Nanobody design against an orphan protein from Pseudoalteromonas tunicata

The chemical problem at this site is to cover helical surface that mixes greasy and polar side chains while also satisfying an adjoining loop. Methionine and phenylalanine favor burial, whereas a covered amide or histidine generally needs a hydrogen-bond partner to replace the water it loses. The target is an orphan protein from Pseudoalteromonas tunicata, possibly just one domain of it.

Target sequence: MKMKKLTIAVITSIATMATLSVNAASFEATNNSLETNLCMVAATGDTSQFYRTLRQQQREIRDVAKSVHCNGVSIAKFAKEHGATQIAKKLARFQ

Starting nanobody: QVQLQESGGGLEQAGDSLRLSCAASGLTSNTIASGWFRQAPGKEREFVAYILRKGSSTYYTNSVKGRFTISRDNAKNTVYLQMNSLKPEDTAVYYCARSRSVSNLLSSGSWDYWGQGTQVTVSS

The predicted pose of the binder on its target:
Amino acid sequence: MKMKKLTIAVITSIATMATLSVNAASFEATNNSLETNLCMVAATGDTSQFYRTLRQQQREIRDVAKSVHCNGVSIAKFAKEHGATQIAKKLARFQ
Amino acid sequence: QVQLQESGGGLEQAGDSLRLSCAASGLTSNTIASGWFRQAPGKEREFVAYILRKGSSTYYTNSVKGRFTISRDNAKNTVYLQMNSLKPEDTAVYYCARSRSVSNLLSSGSWDYWGQGTQVTVSS
Repeated sequence: MKMKKLTIAVITSIATMATLSVNAASFEATNNSLETNLCMVAATGDTSQFYRTLRQQQREIRDVAKSVHCNGVSIAKFAKEHGATQIAKKLARFQ
Repeated sequence: QVQLQESGGGLEQAGDSLRLSCAASGLTSNTIASGWFRQAPGKEREFVAYILRKGSSTYYTNSVKGRFTISRDNAKNTVYLQMNSLKPEDTAVYYCARSRSVSNLLSSGSWDYWGQGTQVTVSS
């Protein structure tokens, strides 16, 4: 029964893609909130608060340096652009 | 739930100064950036400046660096744009905005709350 199974598979694929689209959009919004917090704390230049934030999010500085982007640039560059030179240097070591 | 109200726009001559204000009301505790955009006739809305809520870090588009200053008065929940050495190309409707994230602050599409706009006109 080709049409019913293909229709069910297509509906399942559409539902999966719709779920992925909704979940991906929802995941990106949630991930953006956590990354926004990392970006904002990095821009303050407060090293102690930055490391506390890493711990609270269960993130390692090596991973954050490689994967987190702020305002379209790496978090290291973002920190540097906002005068957070010490945090920028620590992050730059892992790029 | 967050309302923004601009004021201070007007007609100025080139070289003059003008200060825009953006008073916020409502629950602003989840906004982390305040900014200004502008839109000239027939053009897309473009980024001017932002200030981060924490640390008062600022960022400016290149064409206004050294002439414009964004600042904040937390007691009045108000953000300012001091515009010095105005040029005719600064003529636009100026919008203030607030964002809950820093993912793409140069794009108007990433900002959550907007004011109504105030006209700034600079004659030569």

Numbering is sequential along each chain, with no antibody scheme applied. Every structure and outcome here is a computed prediction, and none is a laboratory measurement.

At the start, the nanobody's CDR1 rests against target T36 and M40. CDR2 spans helical residues from target M40 to T44, plus E81 and H82, while CDR3 meets target T36, C39 and the loop residue N71. Changes always refer to the nanobody, and each mutant is made from and compared with the parent, the best design so far.

Mutant 1. The changes are G55S, T58Y, Y59F and S101T. In the parent, G55 and T58 graze target T44 and H82 respectively, Y59 lies against target E81, and S101 against target T36. The mutant ranks worse and has no reliable binding geometry. Added bulk near the helices may be responsible, but the changes cannot be separated.

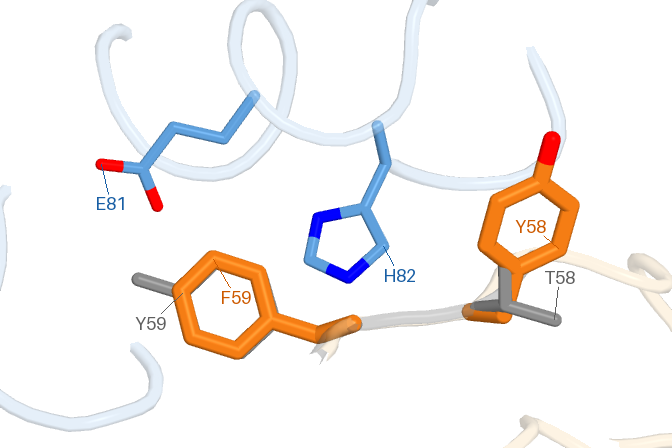
Y59F and T58Y are overlaid on the parent's pose near target E81 and H82, with old side chains gray, new ones orange and target residues blue. Here and below, any dashes link polar atoms that lie close in one sampled model; the discussion ignores those that don't recur across predictions.

Mutant 2. Here S56G accompanies V102I, L106Y and S108P. V102 touches target T36 and C39 and hydrogen-bonds through its backbone to target T36 and N71. The L106 backbone also bonds to target N71, while S56 and S108 have no lasting contact. The combination ranks far better and becomes the parent. I102 loses the bond to target T36 but reaches target F78, and Y106 both bonds to and packs against target N71. Nanobody K54 gains a bond to target N37, and S103 loses its backbone pairing with target N71. Isoleucine's extra carbon plausibly fills a hydrophobic hollow, though the glycine and proline could also help by shaping the loops.

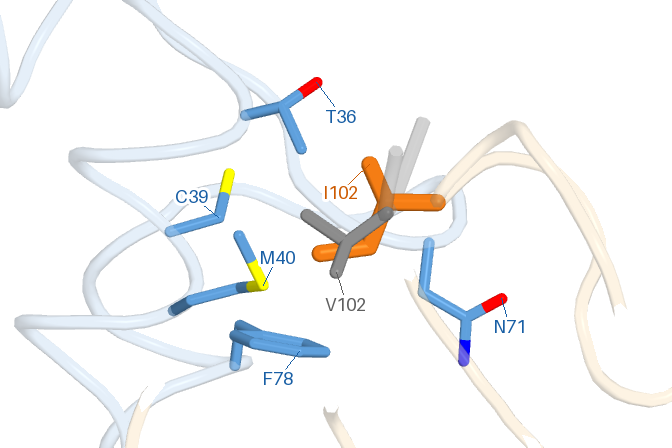
V102I is shown with target T36, C39, M40, N71 and F78.

Mutant 3. I102V shortens the side chain touching target T36, C39 and F78, and P108E replaces a proline with no steady contact. The pair is predicted to be severely damaging, leaving the docking uncertain. Lost packing or a looser CDR3 could each account for this.

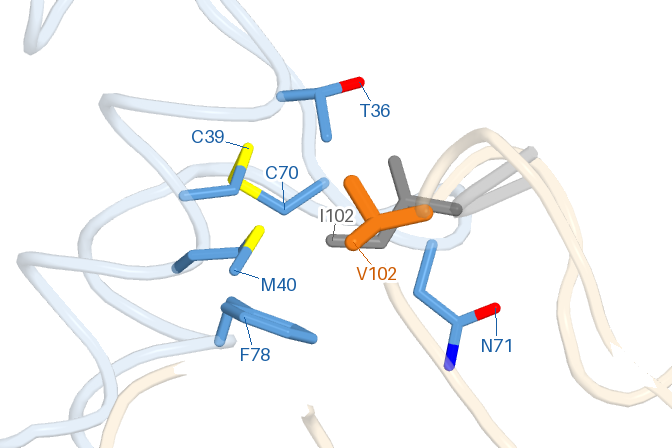
I102V is shown among target T36, C39, M40 and F78.

Mutant 4. I102V, at the same hollow, now comes with N30D, S34M and G56S, all at positions without stable target contacts. This mutant ranks far worse, with no dependable pose. The valine shared with mutant 3 is a suspect, although it is alone in neither.

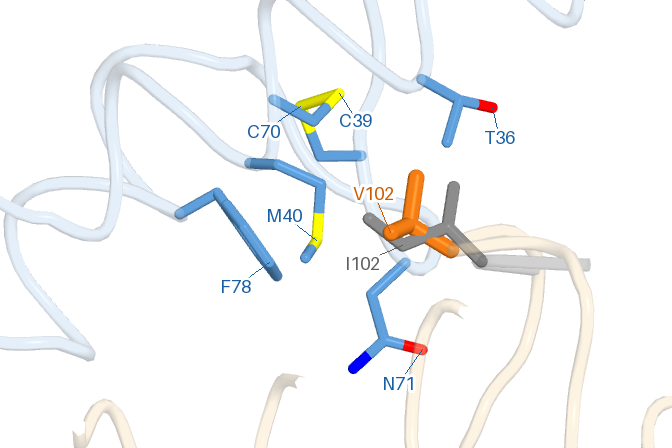
I102V is drawn beside target C39, N71 and F78.

Mutant 5. A33V alters a residue off the interface, while T58V and S103N alter residues that brush target H82 and N71 respectively. The set is predicted to be advantageous and is carried forward. The new residues touch the target no more than the old ones. Nanobody I102 takes over packing on target M40 from I32, but loses target F78 and its backbone bond to target N71. These shifts do not explain the gain.

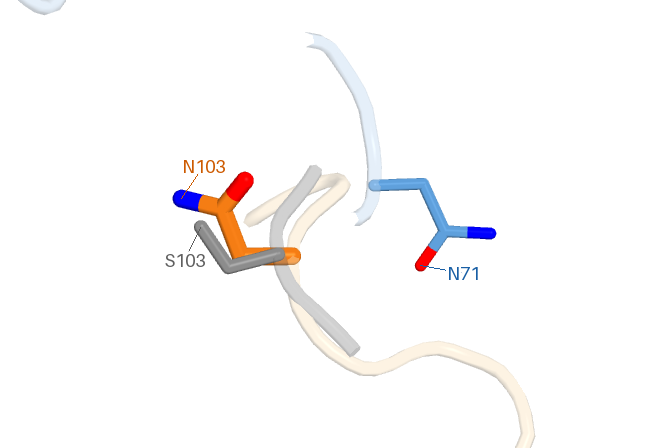
S103N is shown next to target N71.

Mutant 6. The changes are I32K, Y50I and S57T. I32 skims target T36 and M40, Y50 bonds to target H82, and S57 bonds to the backbone of target A43. Predicted affinity falls sharply, and no convincing complex forms. Isoleucine cannot replace the tyrosine hydroxyl, and threonine's methyl may crowd the helix.

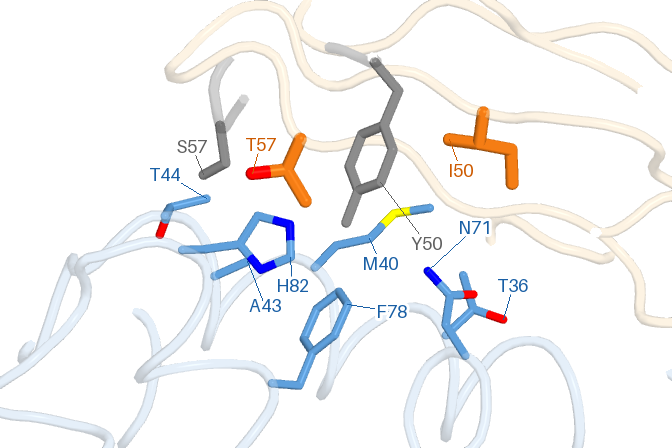
S57T and Y50I are shown with target A43, T44, F78 and H82.

Mutant 7. Y59F removes a hydroxyl from the ring lying on target E81, and N103Y enlarges a residue just touching target N71. The result ranks far worse. F59 keeps its packing, Y103 only skims target N32, E35, T36, H69 and N71, and nanobody K54 stops packing against target N37. The large new ring seems to find no snug seat, though the missing hydroxyl could matter too.

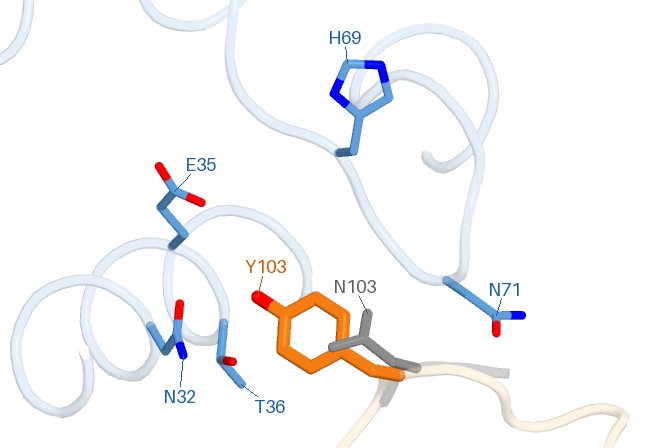
N103Y is shown near target N32, E35, T36, H69 and N71.

Mutant 8. This combines Y50R, S57R, L105E and Y106S. Y50 and S57 bond to target H82 and A43 respectively, and L105 and Y106 both bond to and pack against target N71. The changes are expected to reduce affinity greatly, and the placement becomes unreliable. Long charged side chains probably fit these close contacts poorly.

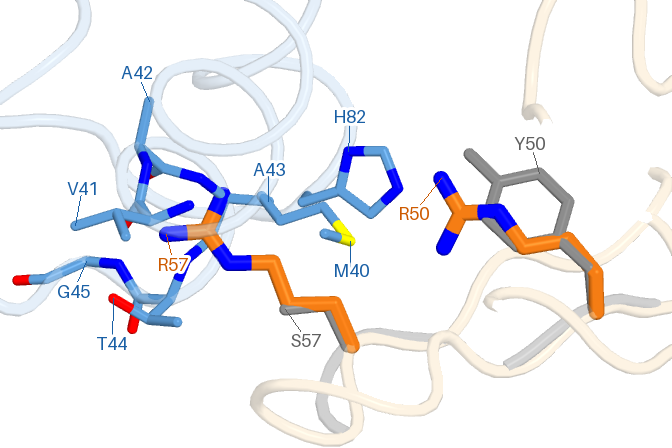
S57R and Y50R are overlaid on the parent's pose near target A43, T44 and H82.

Mutant 9. I32V trims a light contact with target T36 and M40, and L52F enlarges a residue seated on target M40 and F78. It ranks worse. F52 adds target A43 and nanobody S57 gains a bond to the target T44 backbone, but V32 only grazes target M40 and I102 stops packing on it. The ring may disturb its neighbors' fit, or valine may be too short.

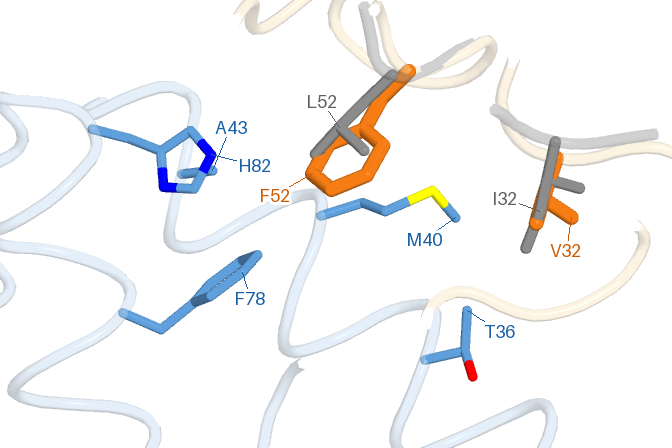
L52F and I32V are shown with target T36, M40, A43 and F78.

Mutant 10. I32D puts a charge where isoleucine grazes target T36 and M40. L105G removes the side chain from a residue that packs against target N71 and bonds to it through the backbone. Together they are predicted to be very damaging, with no well-defined pose. Aspartate is a poor neighbor for methionine, and glycine may leave the loop too mobile.

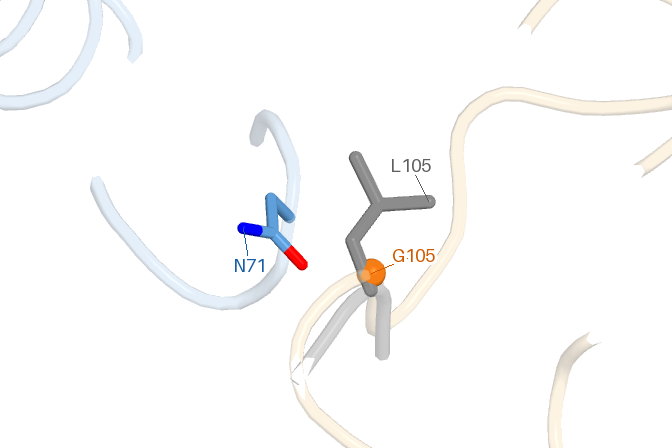
L105G is overlaid on the parent's pose beside target N71.

Mutant 11. The changes are K54I, S57L and I102H. K54 bonds to target N37 and lies along target M40 and V41, S57 bonds to target A43, and I102 touches target T36, C39, M40 and C70. The mutant ranks far worse and cannot be placed with confidence. It removes hydrogen-bonding groups from CDR2 and puts a polar ring in a greasy hollow, and either could be costly.

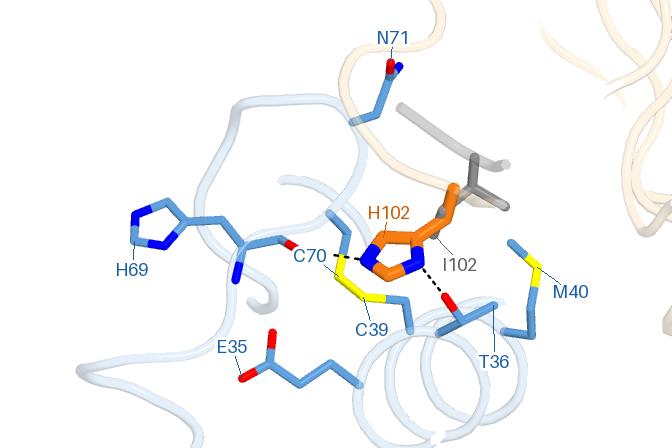
I102H is shown among target T36, C39, M40 and C70.

Mutant 12. Y50W, S57R, Y59S and Y106F alter the partners of target H82, A43, E81 and N71, in that order. A large loss of affinity is predicted, and the binding mode is unresolved. Aromatic character at 50 and 106 does not rescue this combination, although the arginine or the lost ring at 59 might be enough to spoil it.

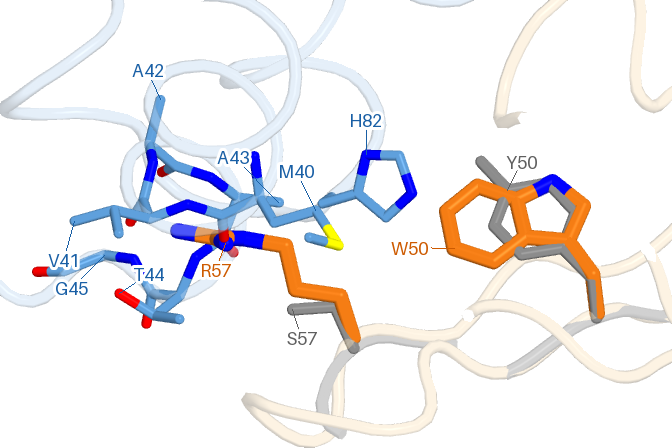
S57R and Y50W are overlaid on the parent's pose near target A43, T44 and H82.

Mutant 13. S34L and W111Y change residues with no persistent target contact. The pair ranks better and becomes the parent. Neither new residue reaches the target, but nanobody I32 packs on target T36 and M40 again, and I102 recovers its backbone bond to target N71. I102 gives up target M40, and Y50 keeps its bond to target H82 but stops packing there. The benefit may come indirectly, from how the loops are supported.

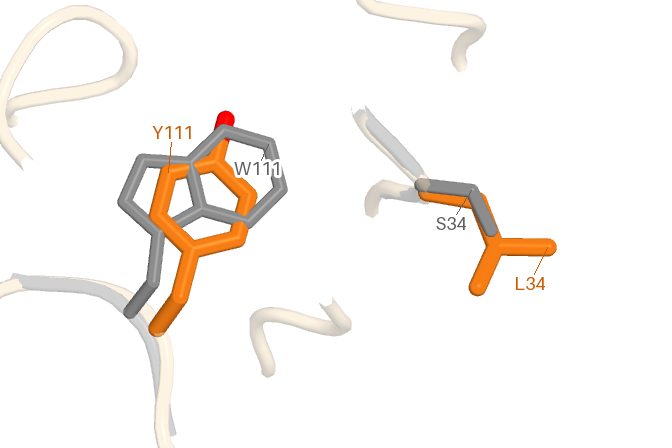
W111Y and S34L are shown, with no target residue close enough to draw.

Mutant 14. K54L, V58T and I102V come together. K54 bonds to target N37 and packs against target N37, M40 and V41, V58 brushes target H82, and I102 touches target T36 and F78. The mutant is expected to reduce affinity markedly. L54 retains only target M40, T58 still brushes target H82, and V102 touches target C39 in place of F78. The shorter side chains at 54 and 102 probably both cost something.

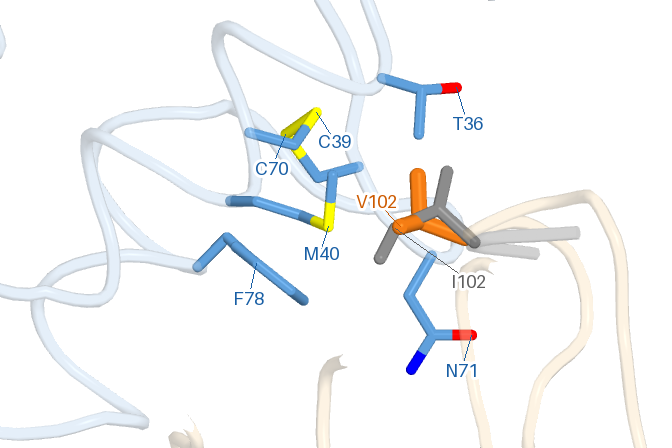
I102V is shown with target T36, C39, N71 and F78.

Mutant 15. S57G, I102V and N103S each shrink a side chain. S57 and N103 bond to the backbone of target A43 and N71 respectively, and I102 reaches target F78. The trio ranks far worse, without a trustworthy pose. Losing reach in both CDR2 and CDR3 is a likely cause.

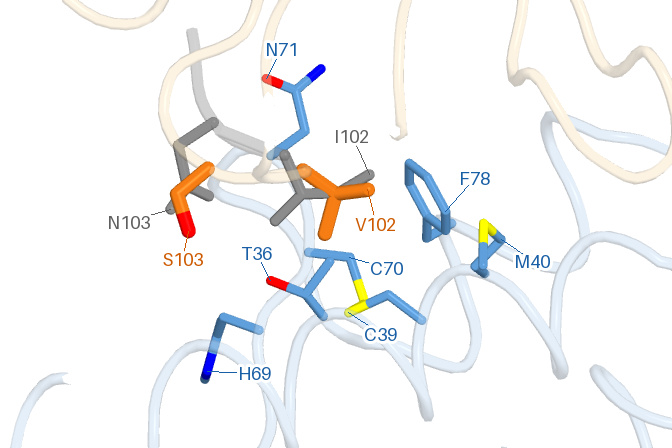
I102V and N103S are shown near target T36, N71 and F78.

Mutant 16. The changes are S57N, I102L and Y106L, at residues meeting target A43, target T36 and F78, and target N71 respectively. They are predicted to be highly damaging, and no clear docking emerges. Asparagine stays polar and leucine matches isoleucine's size, so shape may matter here, as may the lost tyrosine.

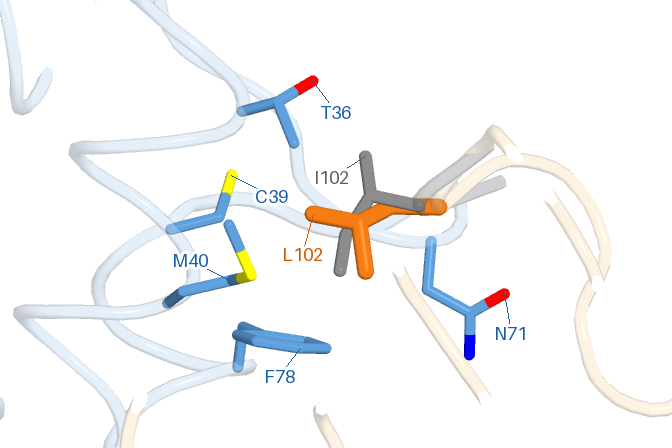
I102L is overlaid on the parent's pose among target T36, C39, M40 and F78.

Mutant 17. This carries Y50D, L52W, N103S and Y106V. Y50 bonds to target H82, L52 sits on target M40 and F78, and N103 and Y106 bond to target N71. It ranks far worse, and its orientation is uncertain. Tryptophan may overfill its site, while the shorter residues may fall short of their partners.

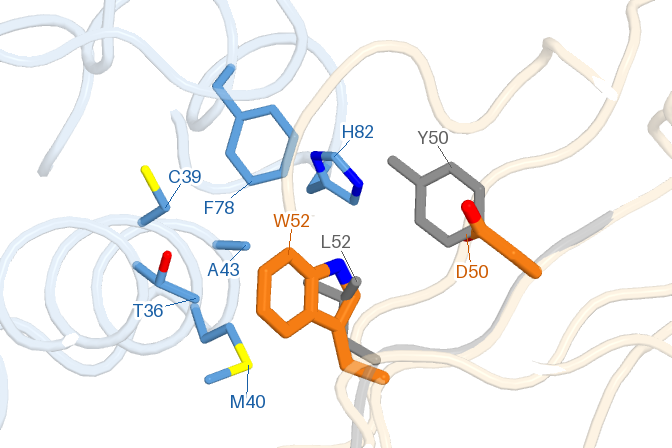
L52W and Y50D are overlaid on the parent's pose near target M40, F78 and H82.

Mutant 18. N30D and R53V affect residues that make no steady contact with the target. The pair is expected to enhance affinity and is carried forward. Neither new residue forms a contact, so the interface offers no direct explanation. Both make the nanobody less positive, which might suit a lysine- and arginine-rich target. N30D, also present in mutant 4, is evidently not harmful in every setting.

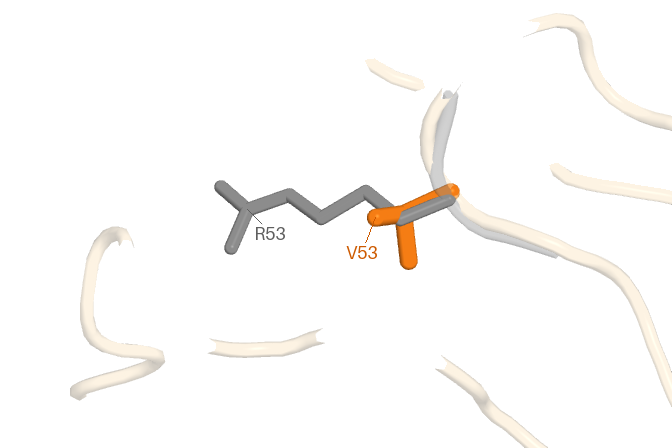
R53V is shown, with no target residue near enough to draw.

Mutant 19. S57G, I102V and N103S are now applied to this parent, where S57 bonds to the backbone of target A43 and T44, I102 touches target T36, C39 and F78, and N103 bonds to the target N71 backbone. The mutant ranks far worse. G57 and S103 lose those bonds, V102 misses target F78, and nanobody K54 stops packing on target N37 and V41. Y106 gains packing on target N71, apparently too little to compensate.

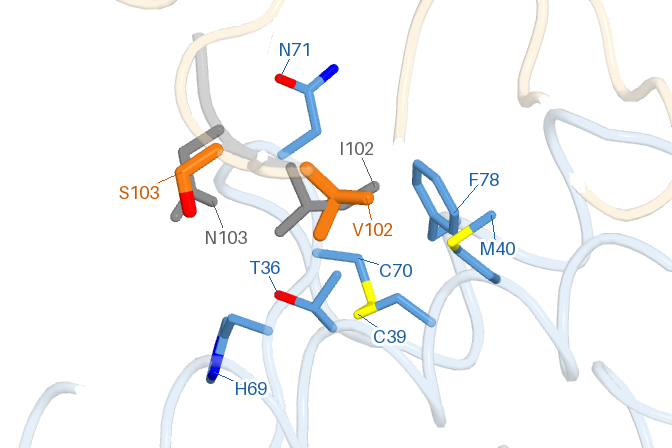
I102V and N103S are shown with target T36, C39, N71 and F78.

The best design overall is mutant 18, which ranks far better than the start and has a confidently predicted interface. It carries N30D, A33V, S34L, R53V, S56G, T58V, V102I, S103N, L106Y, S108P and W111Y.

Final nanobody: QVQLQESGGGLEQAGDSLRLSCAASGLTSDTIVLGWFRQAPGKEREFVAYILVKGGSVYYTNSVKGRFTISRDNAKNTVYLQMNSLKPEDTAVYYCARSRSINNLYSPGSYDYWGQGTQVTVSS

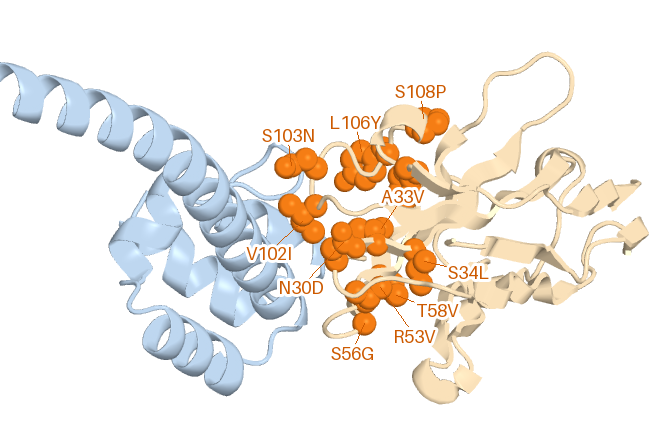
The final complex has the target in pale blue, the nanobody in pale orange and the side chains that differ from the start as orange spheres.

Because every mutant carries several changes, the preferences of single positions remain inferences. The predictions favor medium-sized aliphatic residues, nanobody I32, L52 and I102, over the patch formed by target T36, C39, M40 and F78. Around it they favor well-placed polar groups: the long K54 reaching target N37, the small S57 against the backbone of target A43 and T44, Y50 bonding to target H82, and Y59 lying on target E81. Target N71 is held by the CDR3 stretch from 102 to 106, largely through backbone hydrogen bonds, with asparagine favored at 103, leucine at 105 and tyrosine at 106. Positions off the interface are also worth varying, since mutants 13 and 18 change nothing else.

The predictions argue against shortening or reshaping I102, placing large rings at 52 or 103, putting charge at 32 or 105, and replacing Y50, K54, S57 or Y106.